The binder covered a largely helical face of a PIN domain-containing protein from Cellulomonas, where exposed arginines lay among small nonpolar patches, bordered by strands and loops. It was a 68-residue minibinder that met this surface with two helices. All structures and effects on binding described here were computed, not measured.

Target sequence: MTRFAIDAPVAVGLVRAEVVVPPEHSLVGPGVLRSDALALLREEVLRGERTRREGFADLDGIAMLRIRLLADRVTRRVAWQLADQVPWADVRRAEYLAVARLQGDVLVSADDALRAGASAVGIATADVADLRSALG

Starting binder: SRALREFDALRRELKPFLRETYERDLAAIDAGGAGSEEVDRDYDALIAASAELNASMRRVRAEERRLQ

Here is the predicted structure of the unmutated complex.
């Protein structure tokens, strides 16, 4: 059993691939993941990379994704500490690190900045391919 | 490196504590209860444990710079 901390691009990718999260594994993320996914999907539609219908379907898929989203005062305080430690001005990005520290075994992201921040605070990372292989 | 081995040992010690204590407190917070003295102590302990991991990782990074 592995708890994967993921970011919004990874969540969107899982939804598009219609990946079903098996009961022996779990996904975790910060509450802001939903807002970040919304922003990502809207930008893709505005750039013409996806139709509005496809974007709404992806958004519905995000709402149905089996993921534990965390937005409590412990997560926020840990995010503040991690932003100081990396360091980052962007506390929103540090919420992804906080969830990984508190509830994740590994952080899955293709984002260079997030992966570099994880390394700076000693949070293990994995590739999207590793996640896909584990989820089956 | 020695600092990395110390970090790995500390993480192995603190990770179960972080996970279990956070999960316990989250359920109490979700139930809408007022903060209790036990939950406040657990809050402080969680923040301190995370800070310990951060401090240990600072030592890893300092050692890596010195050895470069």
């Amino acid at each position: 059993m592995t708890r994967f901390a993921i970011d919004a691009p990874v969540a969107v990718g899982l939804v598009r691939a219609e990946v079903v999260v098996p009961p022996e594994h779990s996904l975790v993320g910060p509450g802001v993941l939903r807002s970040d996914a919304l922003a990502l999907l809207r930008e893709e539609v505005l750039r013409g990379e996806r139709t509005r219908r496809e974007g709404f379907a992806d958004l519905d898929g995000i709402a149905m994704l089996r993921i534990r989203l965390l937005a409590d005062r412990v997560t926020r305080r840990v995010a503040w500490q991690l932003a100081d430690q990396v360091p980052w001005a962007d506390v929103r990005r540090a919420e992804y690190l906080a969830v990984a520290r508190l509830q994740g075994d590994v952080l899955v992201s293709a984002d260079d900045a997030l992966r570099a921040g994880a390394s700076a605070v000693g949070i293990a990372t994995a590739d999207v391919a590793d996640l896909r292989s584990a989820l089956g | 490196s020695r600092a990395l081995r110390e970090f790995d040992a500390l993480r192995r010690e603190l990770k179960p504590f972080l996970r279990e204590t956070y999960e316990r407190d989250l359920a109490a917070i979700d139930a809408g209860g007022a903060g209790s003295e036990e939950v406040d102590r657990d809050y402080d302990a969680l923040i301190a444990a995370s800070a310990e991991l951060n401090a240990s990782m600072r030592r890893v990074r300092a050692e890596e710079r010195r050895l470069q």

Each step mutated the best design so far, the incumbent, and was compared with it.

The first step, I47D, replaced an isoleucine in binder helix 2 that packed against target R77 and hydrogen-bonded through its backbone to Q81. The variant scored far below the incumbent, and no reliable complex was predicted. Aspartate might have paired with the arginine, but losing a nonpolar surface and introducing a poor helix former probably cost more.

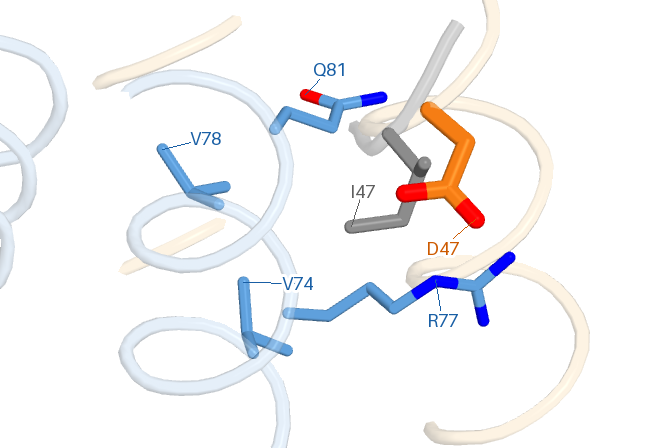
I47D laid onto the earlier design's pose, with the old side chain gray, the new one orange and target V74, R77, V78 and Q81 blue. Here and below, any dashes link polar atoms that lie close in one sampled model; the text goes by what most predictions agree on, which may be fewer bonds.

K15Q changed a helix 1 lysine that donated hydrogen bonds to the target backbone at A100, R101 and G104. It scored about level with the incumbent. Glutamine kept only the G104 bond, suggesting that the lysine's fuller network contributed little.

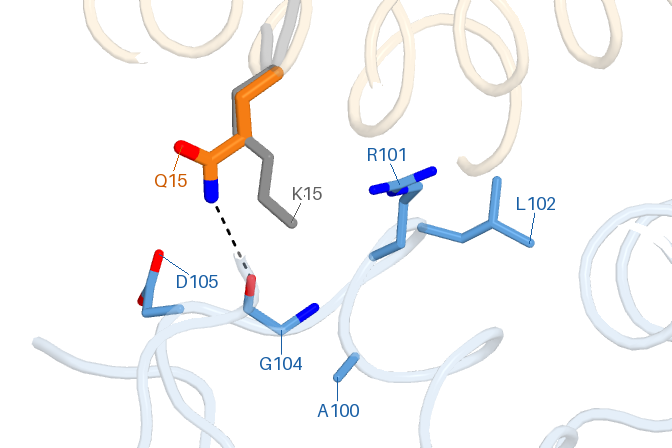
K15Q beside target A100, R101, L102, G104 and D105.

N54D altered a helix 2 asparagine that hydrogen-bonded to target R101, rested on Q85 and bonded to it through the backbone. This mutation scored above the incumbent and was carried forward. Aspartate preserved the Q85 contacts and formed a salt bridge with R101, so the likely benefit was a complementary charge in nearly the same shape. Elsewhere, binder R61 gained a hydrogen bond to the target's A120 backbone, while I47 and S50 lost theirs to Q81.

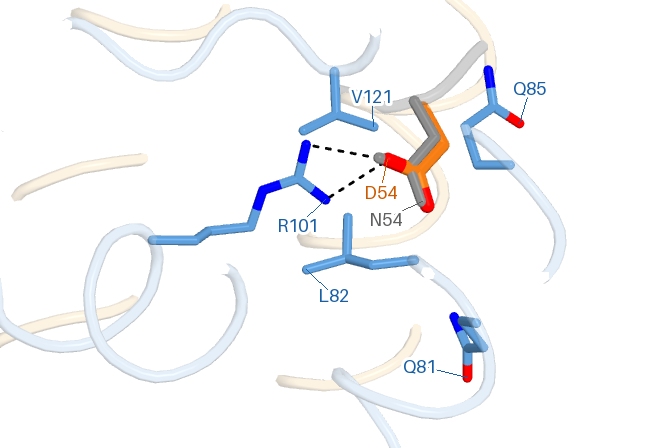
N54D with target Q81, L82, Q85, R101 and V121.

E23D shortened a helix 1 glutamate that formed salt bridges with target R3 and R68. The result fell below the incumbent, although both bridges survived. Binder L26 now touched R68, but R19 lost a hydrogen bond to the G104 backbone and Y43 no longer packed against R77. Keeping the bridges with a shorter arm may have shifted the binder, or aspartate may have weakened the helix.

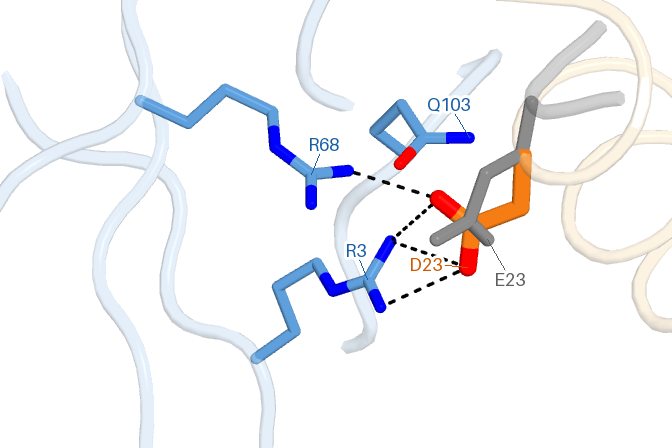
E23D facing target R3, R68 and Q103.

D42Y put an aromatic ring in place of a helix 2 aspartate with no consistent target contact. It scored far below the incumbent, and the complex could not be modelled with confidence. Interface contacts did not explain this; an effect on the binder's own structure was one possibility.

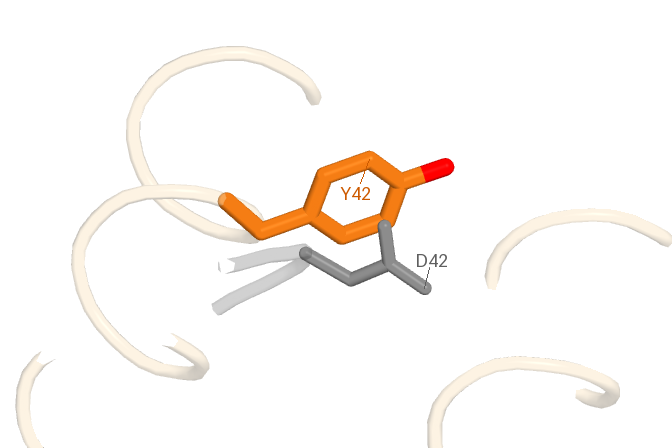
D42Y, with no target residue near enough to be drawn.

L26Q exchanged a helix 1 leucine that lay against target D72. The variant scored above the incumbent and replaced it, so later steps carried N54D/L26Q. Glutamine still packed on D72, and binder Y22 lost its hydrogen bond to T75. No new bond accounted for the gain, but a polar amide plausibly suited the carboxylate's surroundings better than a hydrocarbon did.

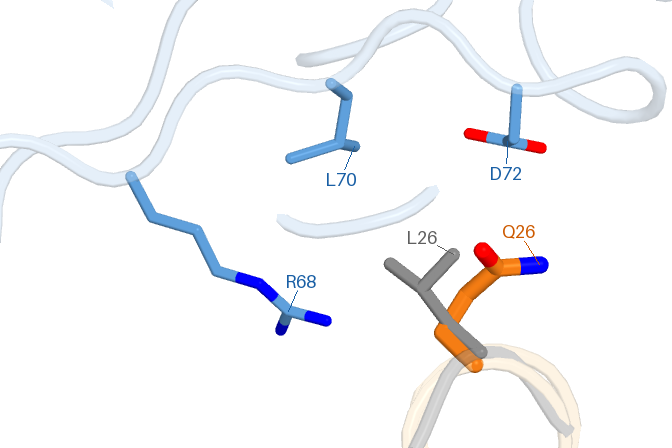
L26Q near target R68, L70 and D72.

R19Q removed a charge from helix 1. The arginine had formed a salt bridge with target D105 and backbone-mediated hydrogen bonds with Q103 and G104, while pressing against the like-charged R3. The comparison was essentially a tie. Glutamine hydrogen-bonded to D105 and kept the Q103 bond, though binder E23 stopped packing on Q103. Relief from repulsion may have offset the lost bridge.

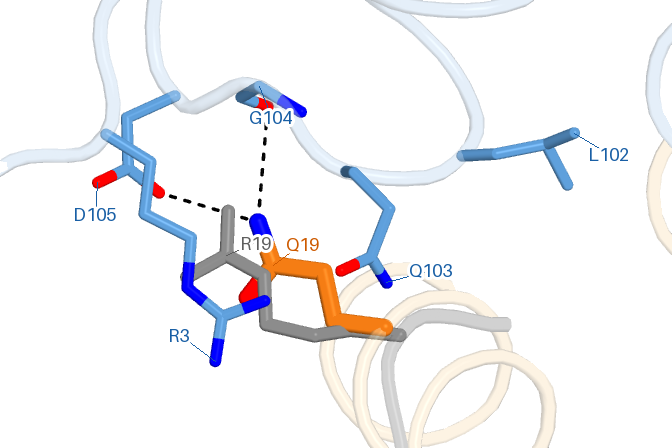
R19Q among target R3, L102, Q103, G104 and D105.

R19Y replaced the same arginine, between target R3 and D105, with a ring. It scored neither clearly above nor below the incumbent. Tyrosine packed against R3, L102, Q103 and G104 and hydrogen-bonded along the Q103–D105 stretch, and binder L18 added a backbone bond to Q103. Richer contacts brought no predicted advantage, perhaps because they merely substituted for the arginine's.

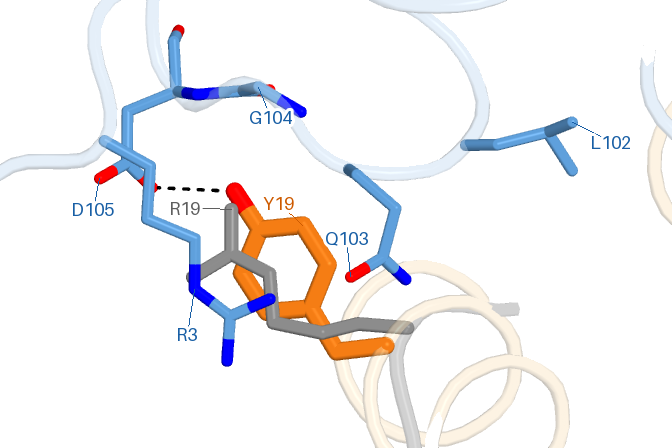
R19Y with target R3, L102, Q103, G104 and D105.

R11M changed a helix 1 arginine that hydrogen-bonded to the backbone of target G122. The design held about even with the incumbent. Methionine only grazed G122, implying that the bond was dispensable.

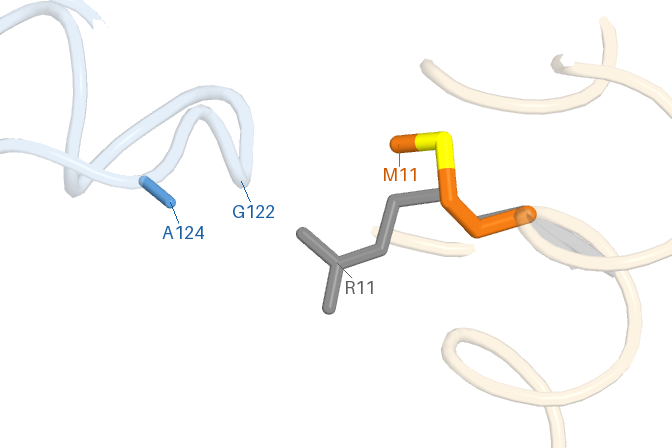
R11M beside target G122 and A124.

R11D reversed the charge of that same partner of G122. Again, little changed. Aspartate made no lasting target contact, and binder K15 lost its bonds to the A100 and R101 backbone, consistent with the tolerance seen for K15Q.

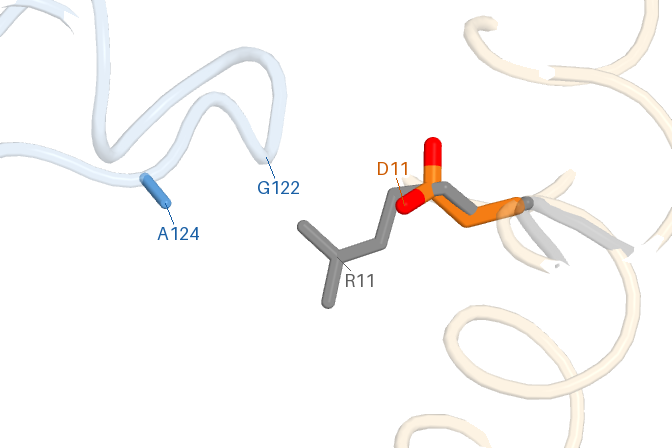
R11D near target G122 and A124.

Q26N trimmed a methylene from the glutamine resting on target D72. It scored below the incumbent. Asparagine left D72 and hydrogen-bonded to R68, while binder Y22 gained packing against T75. Polarity alone was apparently insufficient here; glutamine's reach, or its greater helix propensity, probably mattered too.

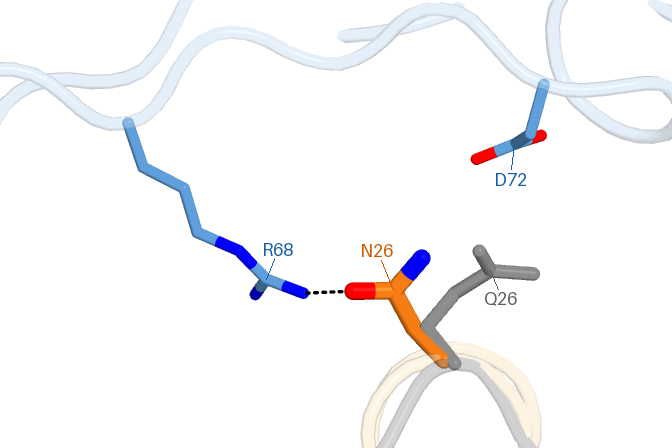
Q26N with target R68 and D72.

K15R substituted a guanidinium for the amine that bonded to the target backbone at A100, R101 and G104. The variant matched the incumbent closely. Arginine gave up those bonds for a salt bridge with D105, seemingly an even trade.

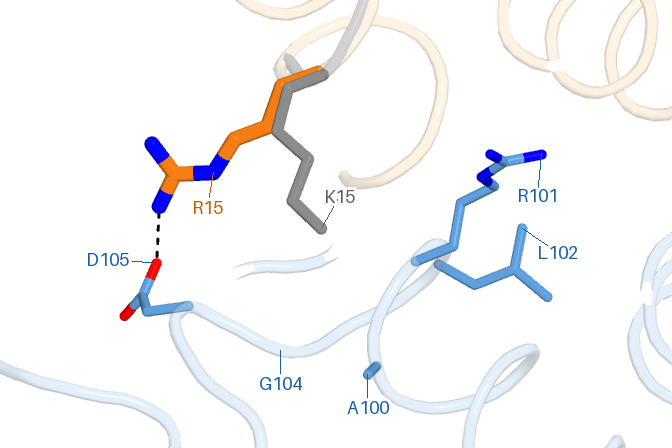
K15R among target A100, R101, L102, G104 and D105.

R11E placed a glutamate where arginine had bonded to the target's G122 backbone. No clear difference emerged. The new side chain only brushed G122. With positive, nonpolar and negative residues all comparable, position 11 appeared peripheral.

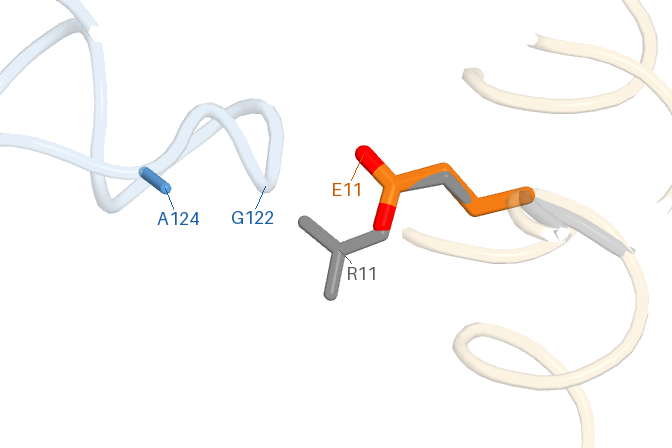
R11E beside target G122 and A124.

D44H replaced a helix 2 aspartate that had no persistent contact with the target. It scored far below the incumbent and yielded no dependable binding pose. Direct contacts offered no explanation, although the negative charge may have complemented target R73 and R77 from a distance.

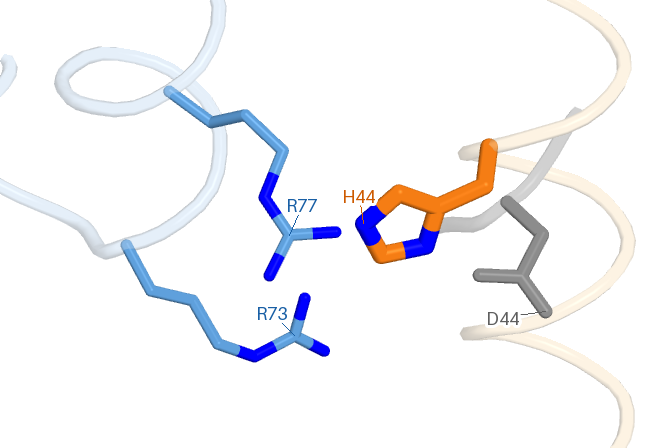
D44H with target R73 and R77.

E23A removed the carboxylate that bridged target R3 and R68, from a side chain that also packed on Q103. The variant scored on a par with the incumbent. Alanine retained only a faint contact with Q103, so the bridges seemed to add little overall. The earlier E23D penalty therefore probably arose from aspartate itself, through its geometry or low helix propensity, since a still shorter side chain was tolerated.

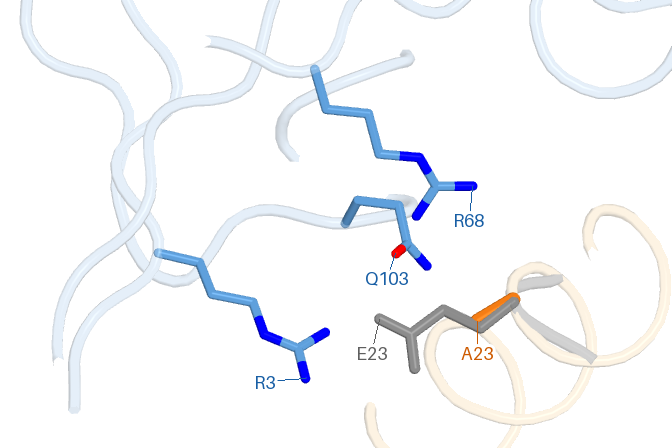
E23A facing target R3, R68 and Q103.

L18I moved the branch point of a helix 1 leucine that lightly touched target R101, L102 and Q103. The outcome was much the same as the incumbent's. Isoleucine packed against L102 while binder S50 lost its packing on V78, changes that may have cancelled.

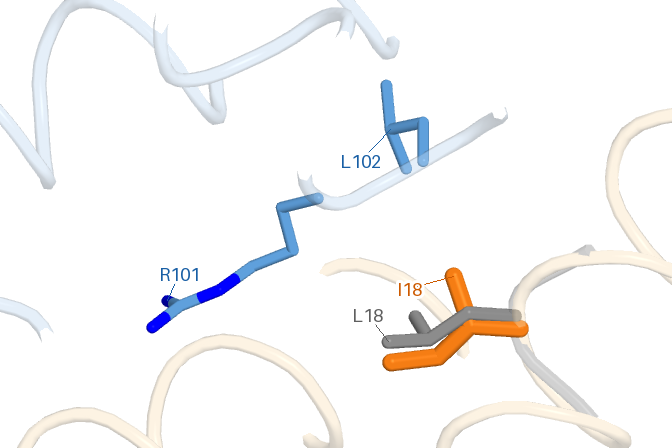
L18I near target R101 and L102.

The best design was thus N54D/L26Q, which scored above the starting binder and had a confidently predicted interface.

Final binder: SRALREFDALRRELKPFLRETYERDQAAIDAGGAGSEEVDRDYDALIAASAELDASMRRVRAEERRLQ

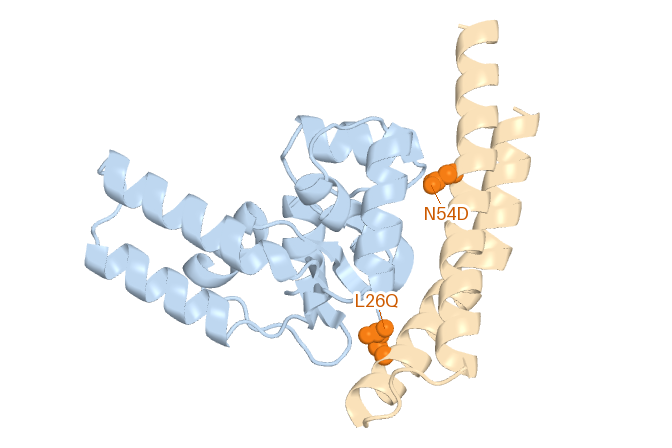
The final complex, with the target pale blue, the binder pale orange and the mutated side chains at positions 26 and 54 as orange spheres.

For this target, the predictions favored an acidic residue at binder position 54 opposite R101, a long, neutral polar side chain at 26 against D72, and nonpolar packing at 47 against R77. The modelled interface also rested on Y22, lying among target L70, D72, V74, L102 and Q103; on Y43 and L46 at V74; on D40 paired with R73; and on S50, L53 and M57 along V78, R101 and V121. These residues were never mutated, so their requirements remained untested.

Binder positions 11, 15, 18 and 19 tolerated every replacement tried, with no predicted gain even where contacts multiplied, and position 23 accepted glutamate or alanine. The predictions argued against aspartate at 23 or 47 and asparagine at 26. They also favored keeping binder D42 and D44, which made no steady target contact, yet whose replacement by tyrosine and histidine, respectively, was among the most damaging changes.